Q: The target is a bacterial DUF5615 domain-containing protein: MKIRFQADADLRRPIVTGLKRRESAIDFRTAQEAGLAGLDDLMVLGIAADEERLLVSHDVNTMPEHFARFIETRTSAGVILISQQLSYRDAIEGLLRVWITTEAEDWRNILSFLPR

The starting binder is a nanobody, numbered sequentially along its chain: QVQLQESGGGLVQAGGSLRLSCAASGSLTGVLRMGWYRQAPGKQRELVAAIGKSGMLVYANSVKGRFTISRDNAANTVYLQMNSLKPEDTAVYYCNVLKGRGPTPDEDYWGQGTQVTVSS

Predicted complex (target, then binder):
């Protein structure tokens, strides 16, 4: 199955809009659409898991610990962490390559950083 | 394909309680999440509470400990019990259902909204 993405509330919007413009077939749900503002990481992970979406976030510092706890009891569709310092272009290219070269099933209980 | 009817809004004094109901009808297969959003004048619509398909309960931090979401599957009805209401809870409250539809994007369904006004 193709990857379906979920943007965390902290993900910079040009990454979402830029990726969808590069490939209109990509399903990328915004944080606004999912109501993620103000929710803690375990709730965000739960929403993404229930909706079978790979979470994309800038929360490189705290998400790894929360993810490790989450997958003790729940199956995640995966997490990709992107540094705030990575350019929009490089973030978009990295996500596009992930979408093209991997399947949603490859990301089950996987957390990875961009760049990889 | 999903129709949502909210009820239970109204005017209440601060510290009071209200119970919102949302009756869902139509095709309810593929539901990923059901819940409540609210929108105050001049603000963006925000999530208040939801129940995911796993049964996980989600609450906005501003309502934790005061609001309780529940679902009656036999009646296809979602409830929001709102206790210890504050003037900042004043908003239009919308029932929401999110459905998955396979290869197409997920689809949100919304009720018409019910006004909740909390006076000081």

A: All structures and binding outcomes here are computed predictions, not measurements.

Q: The first step makes Lys53Tyr, Val58Thr and Asp108Asn in the binder. Lys53 meets target Asp50 and Glu52, Val58 touches target Leu39, Met43 and Ile47, and Asp108 pairs with target Arg29. How does engagement change?

A: It is predicted to weaken greatly, with no reliable bound arrangement. Losing salt bridges and making a hydrophobic contact more polar may both contribute. The starting design remains the incumbent, the best so far.

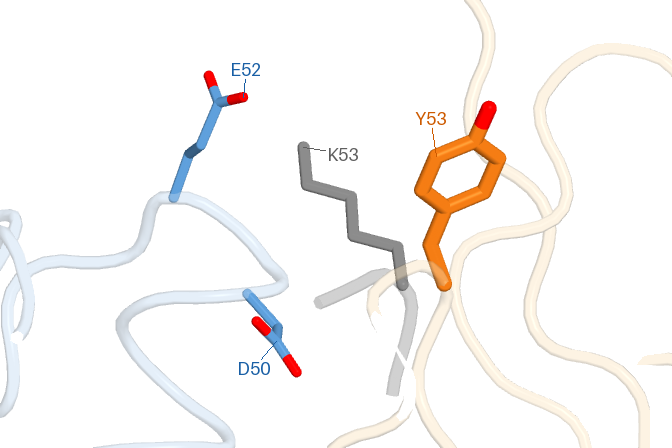
Lys53Tyr overlaid on the earlier pose near target Asp50 and Glu52, with the old side chain gray, the new orange and target residues blue. Throughout, dashed lines are the polar contacts of just the one model drawn; some don't hold up in repeat predictions, and the text doesn't count them.

Q: Binder Gly30, in CDR1, has no lasting target contact. Is Gly30Asn favourable?

A: Yes, the prediction is favourable, and Asn30 joins the incumbent. It makes no steady contact either, so the contacts don't explain the gain.

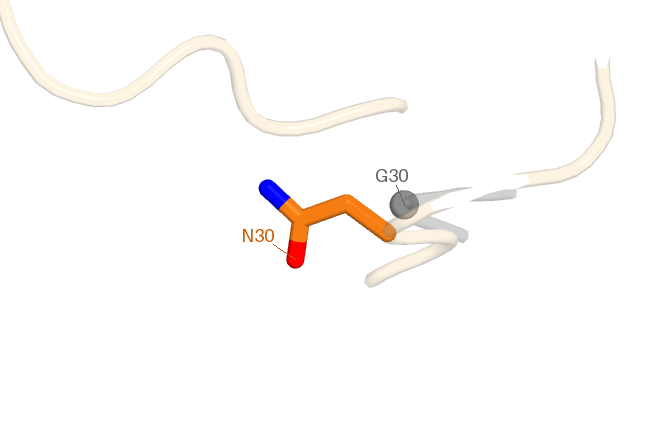
Gly30Asn, with no target residue close enough to draw.

Q: Binder Tyr59, in CDR2, grazes target Leu39 and Met43. Could Tyr59Trp give a tighter hold?

A: Yes, a tighter hold is predicted, and Trp59 is kept. Its larger ring rests on target Met43, probably covering that hydrophobic side chain better. Target Leu39 trades contact with binder Val58 for binder Leu47, and binder Asn61 gains a backbone-to-backbone hydrogen bond with target Gly38.

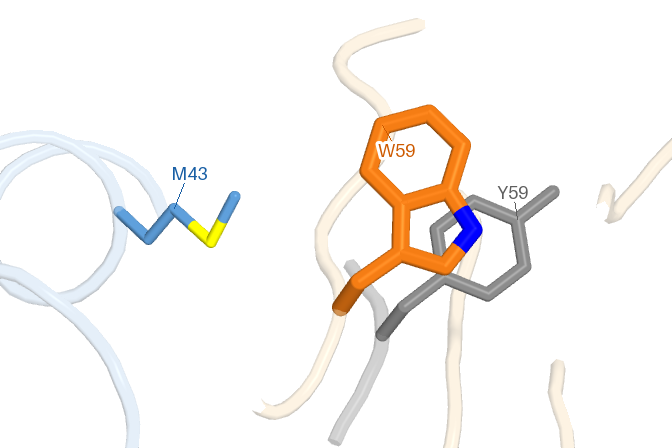
Tyr59Trp beside target Met43.

Q: Binder Leu28 has no steady contact, while Gly52 and Pro105 just brush target Asp50 and Asp27, respectively. Is binding worse or better with Leu28Ile, Gly52Met and Pro105Ser?

A: Far worse, the prediction says, so none is kept. Met52 lies against target Ile47, Asp50 and Glu51, while the other two positions gain nothing. Added contact need not help, and the contacts don't identify which change is responsible.

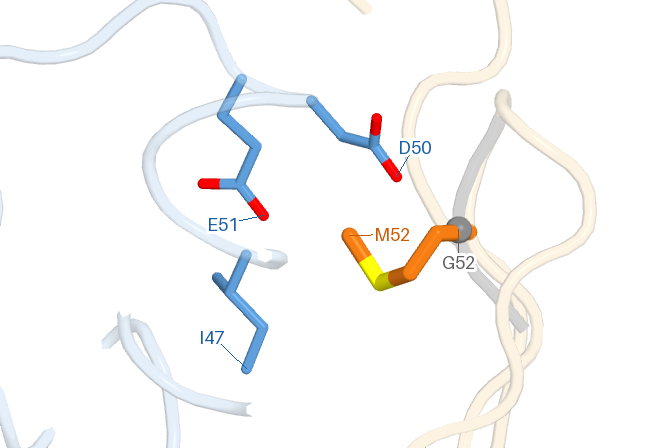
Gly52Met among target Ile47, Asp50 and Glu51.

Q: Binder Arg33, in CDR1, forms a salt bridge with target Glu51 and hydrogen-bonds to the backbone of target Ala34. How would Arg33His affect engagement, alongside Gly52Ala and Pro105Gln at those lightly touching positions?

A: Modelled engagement weakens sharply, leaving no dependable pose, and the incumbent stands. Shorter, mostly neutral histidine probably cannot replace arginine's bonds, though the other changes may contribute.

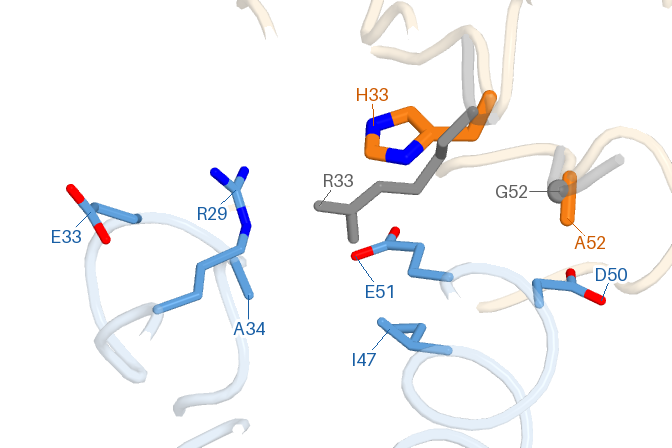
Arg33His and Gly52Ala overlaid on the earlier pose near target Ala34, Asp50 and Glu51.

Q: Binder Gly52 skims target Asp50, Val58 touches target Met43 and Ile47, and Asp106 in CDR3 pairs with target Arg4 and Arg53. Are Gly52Glu, Val58Thr and Asp106Pro favourable together?

A: No, they are predicted to be highly unfavourable and are dropped. No convincing complex emerges. Plausible costs include the lost salt bridges, a negative charge beside target Asp50 and a hydroxyl on a hydrophobic patch.

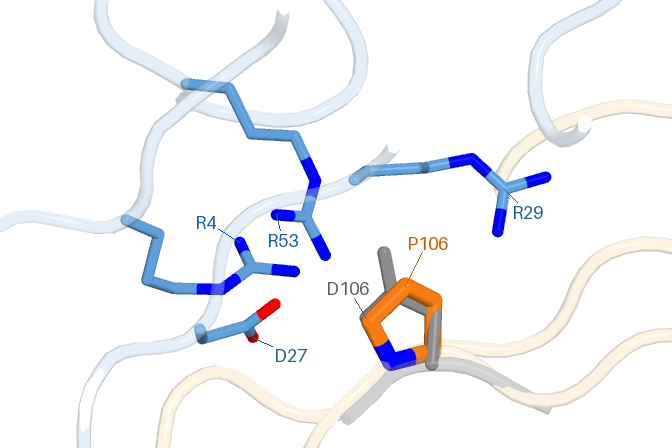
Asp106Pro overlaid on the earlier pose near target Arg4, Asp27, Arg29 and Arg53.

Q: Binder Ser54, in CDR2, hydrogen-bonds to target Asp50. Could Ser54Asn tighten the hold?

A: No, a far looser hold is expected, so serine stays. The binder's placement becomes uncertain. Asparagine can also hydrogen-bond, which suggests that serine's small size and short reach matter here.

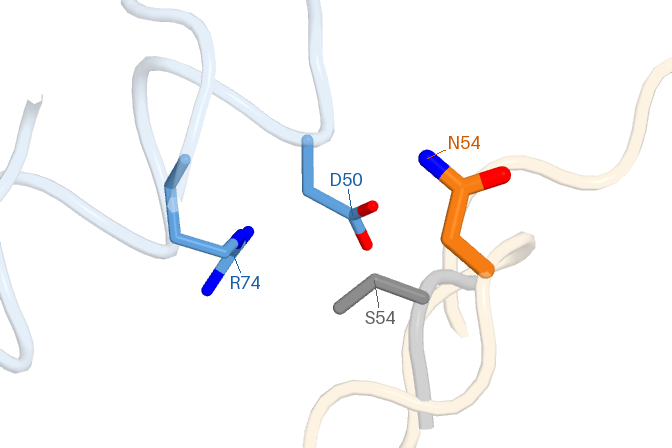
Ser54Asn beside target Asp50 and Arg74.

Q: Besides that Ser54 bond, binder Leu98 rests against target Arg29 and Glu51, while Gly102 has no stable contact. Does binding get worse or better with Ser54Tyr, Leu98Trp and Gly102Tyr?

A: Much worse in the prediction, with no settled pose, so the incumbent stays. Large rings at 54 and 98 may crowd the interface, but their effects aren't separated.

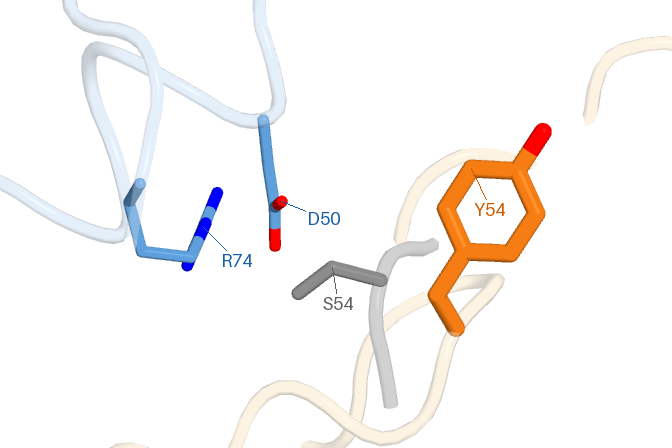
Ser54Tyr overlaid on the earlier pose near target Asp50 and Arg74.

Q: Binder Thr29, in CDR1, makes no persistent contact. What does Thr29Ser do to engagement?

A: It leaves computed engagement about the same and isn't adopted. Serine also finds no steady partner, so the missing methyl group seems unimportant.

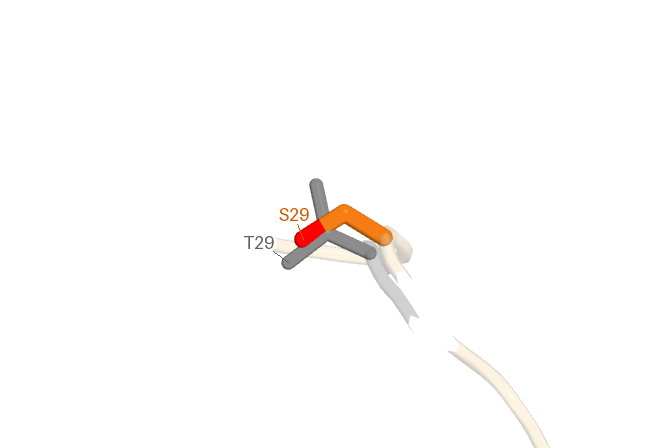
Thr29Ser, with no target residue within drawing range.

Q: Binder Pro103, in CDR3, also lacks a steady contact. Is Pro103Gly favourable?

A: It is predicted to be roughly neutral, and the incumbent is unchanged. Glycine adds no lasting contact, and the loop appears to tolerate its flexibility.

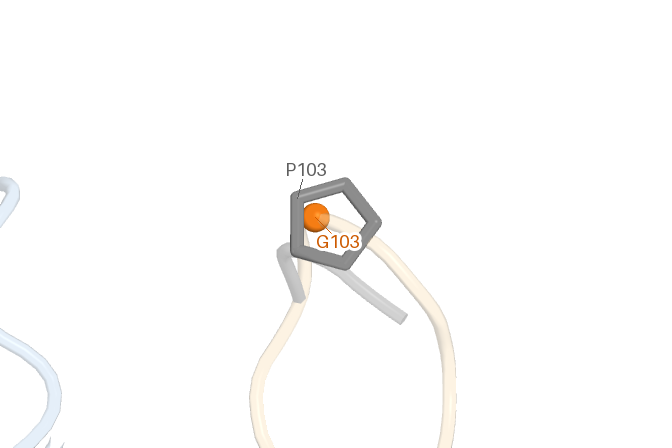
Pro103Gly, with no target residue near enough to show.

Q: Binder Trp59 lies on target Met43, Asp106 pairs with target Arg4 and Arg53, and Asp108 with target Arg29. Could Trp59Met, Asp106Thr and Asp108Tyr give a tighter hold?

A: No, the modelled hold is far looser, and the set is discarded. There is no trustworthy pose. Removing both acids facing the target's arginines is a likely cause, possibly compounded by losing the tryptophan ring.

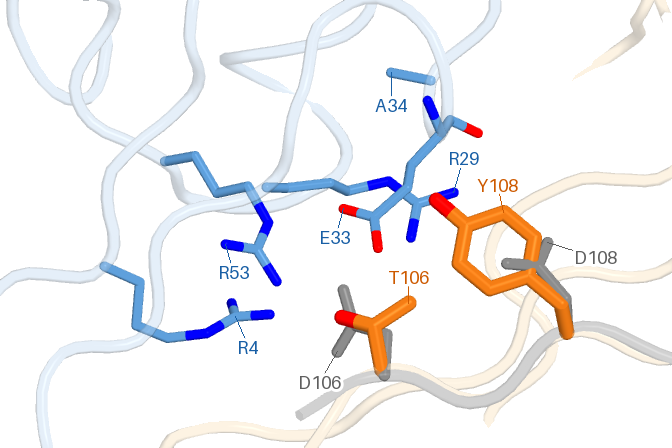
Asp106Thr and Asp108Tyr overlaid on the earlier pose near target Arg4, Arg29 and Arg53.

Q: Binder Arg33 bonds to target Glu51 and Ala34 but sits near the like-charged target Arg29. Is binding worse or better with Arg33Ser alone?

A: Predicted binding is far worse, without a well-defined complex, so arginine remains. Its salt bridge and hydrogen bond apparently outweigh any repulsion.

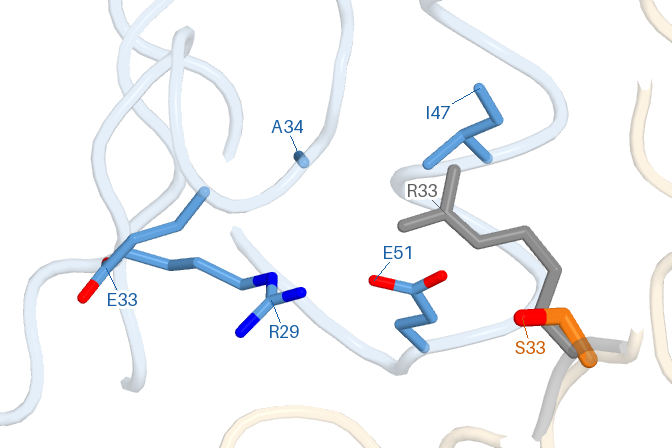
Arg33Ser overlaid on the earlier pose near target Arg29, Ala34 and Glu51.

Q: Binder Leu32, in CDR1, leans on target Glu51. How would Leu32Tyr alter engagement?

A: It greatly weakens predicted engagement and is rejected. The binder cannot be placed reliably, perhaps because the longer, rigid ring doesn't fit where leucine does.

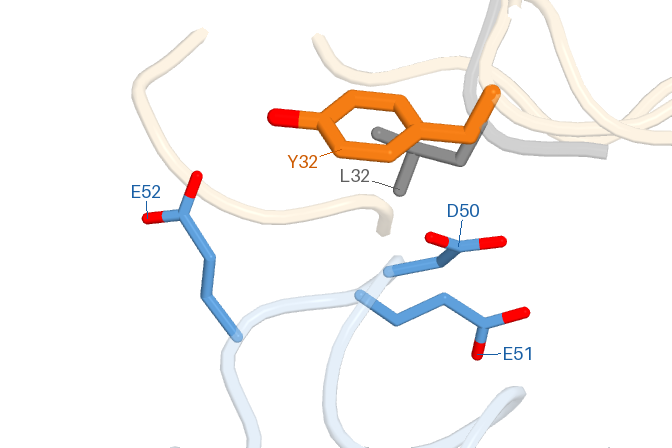
Leu32Tyr overlaid on the earlier pose near target Asp50, Glu51 and Glu52.

Q: Binder Leu32 touches target Glu51, Lys53 bonds to target Asp50 and Glu52, and Met56 covers target Gly46. Is combining Leu32Met, Lys53Asn and Met56Ser favourable?

A: No, it is computed to be very unfavourable, with no clear binding mode, and the incumbent holds. Asparagine lacks lysine's charge and serine offers little packing surface, so several losses may add up.

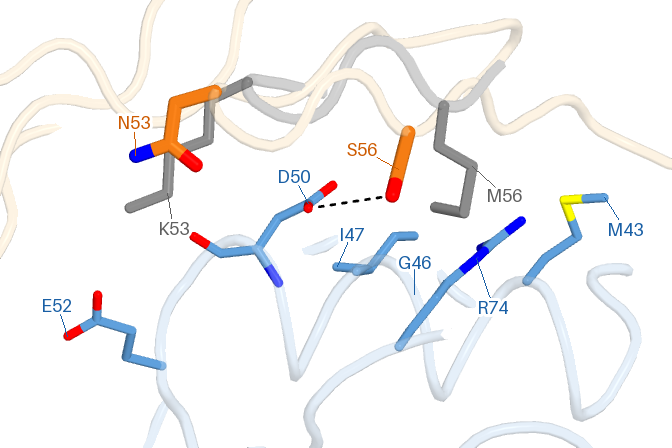
Met56Ser and Lys53Asn near target Met43, Gly46, Asp50 and Glu52.

Q: Binder Gly52 hardly reaches target Asp50, and Pro103 and Glu107 have no steady partners. Could Gly52Leu, Pro103Gly and Glu107Ile tighten the hold?

A: Yes, the predicted hold is tighter, and all three enter the incumbent. Leu52 settles against target Gly46, Ile47 and Asp50, while Gly103 and Ile107 make no lasting contact. Leucine filling space against the helix is the likeliest reason, since Pro103Gly alone is neutral, but Glu107Ile may contribute.

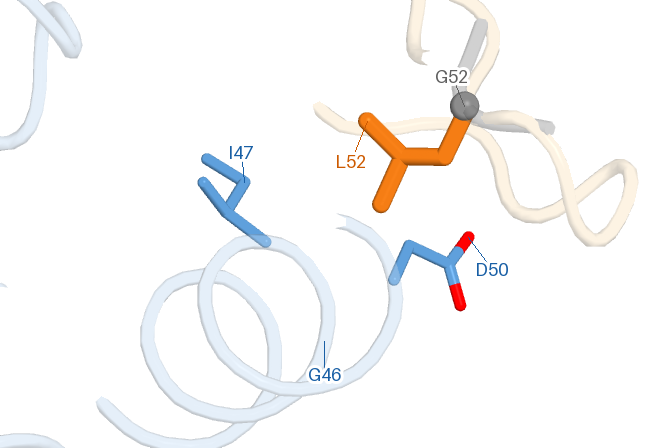
Gly52Leu beside target Gly46, Ile47 and Asp50.

Q: Binder Arg33 now packs against target Ala34, besides bonding to its backbone and to target Glu51. Does binding get worse or better with Arg33Tyr?

A: Much worse, by prediction, with no credible pose, so Arg33 is retained. Like histidine and serine, tyrosine lacks the long, positively charged side chain this site seems to need.

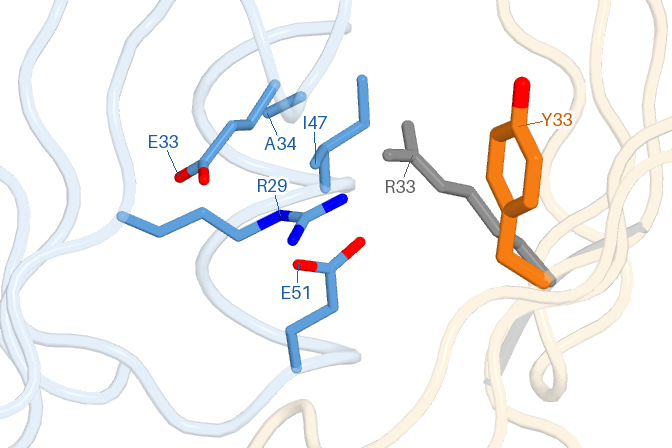
Arg33Tyr overlaid on the earlier pose near target Arg29, Ala34 and Glu51.

Q: Binder Leu52 sits against target Gly46, Ile47 and Asp50. How would Leu52Ala change engagement?

A: Modelled engagement falls steeply, so leucine stays. Alanine reaches only target Asp50. Binder Lys53 loses its packing on target Asp50 and its salt bridge with target Glu52, and binder Arg33 its packing on target Ala34. New contacts from binder Met56 to target Ile47 and binder Val58 to target Leu39 don't compensate. This isolated change suggests that leucine both fills space and steadies its neighbours.

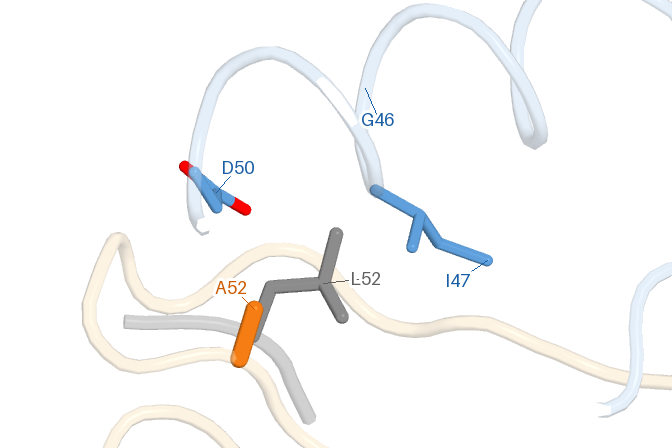
Leu52Ala beside target Gly46, Ile47 and Asp50.

Q: Which design is best overall?

A: The one carrying Gly30Asn, Gly52Leu, Tyr59Trp, Pro103Gly and Glu107Ile, predicted to bind far better than the start through a confidently modelled interface: QVQLQESGGGLVQAGGSLRLSCAASGSLTNVLRMGWYRQAPGKQRELVAAILKSGMLVWANSVKGRFTISRDNAANTVYLQMNSLKPEDTAVYYCNVLKGRGGTPDIDYWGQGTQVTVSS

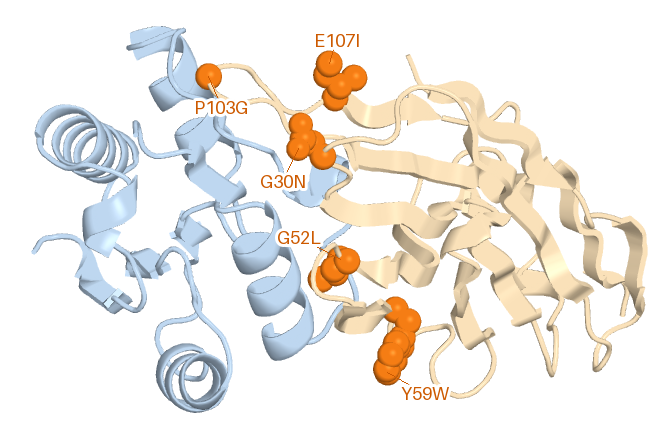
The whole final complex, with the target pale blue, the binder pale orange and side chains that differ from the start as orange spheres.

Q: What does this target want from a binder?

A: The predictions favour hydrophobic packing along the target helix from Met43 to Asp50, supplied by binder Leu52, Met56, Val58 and Trp59. Single changes support leucine over alanine at 52 and tryptophan over tyrosine at 59. Bulk alone may not suffice at 52, since the combination containing methionine fares poorly.

They also favour matched polar partners. The clearest cases are binder Arg33, reaching target Glu51 and Ala34, and the small Ser54, hydrogen-bonding to target Asp50 and Arg74. Nearby, leucine at binder position 32 suits target Glu51 better than tyrosine does. Binder Lys53 pairs with target Glu52, and binder Asp106 and Asp108 with the target's Arg4, Arg53 and Arg29, though the case for these charges rests on combined changes. In the binder's framework, Tyr37, Leu47 and Asn61 add contacts along target Glu33 to Leu39 but are never varied.

The predictions argue against replacing Arg33, enlarging Ser54, putting tyrosine at 32, shrinking Leu52 or stripping the binder's paired charges.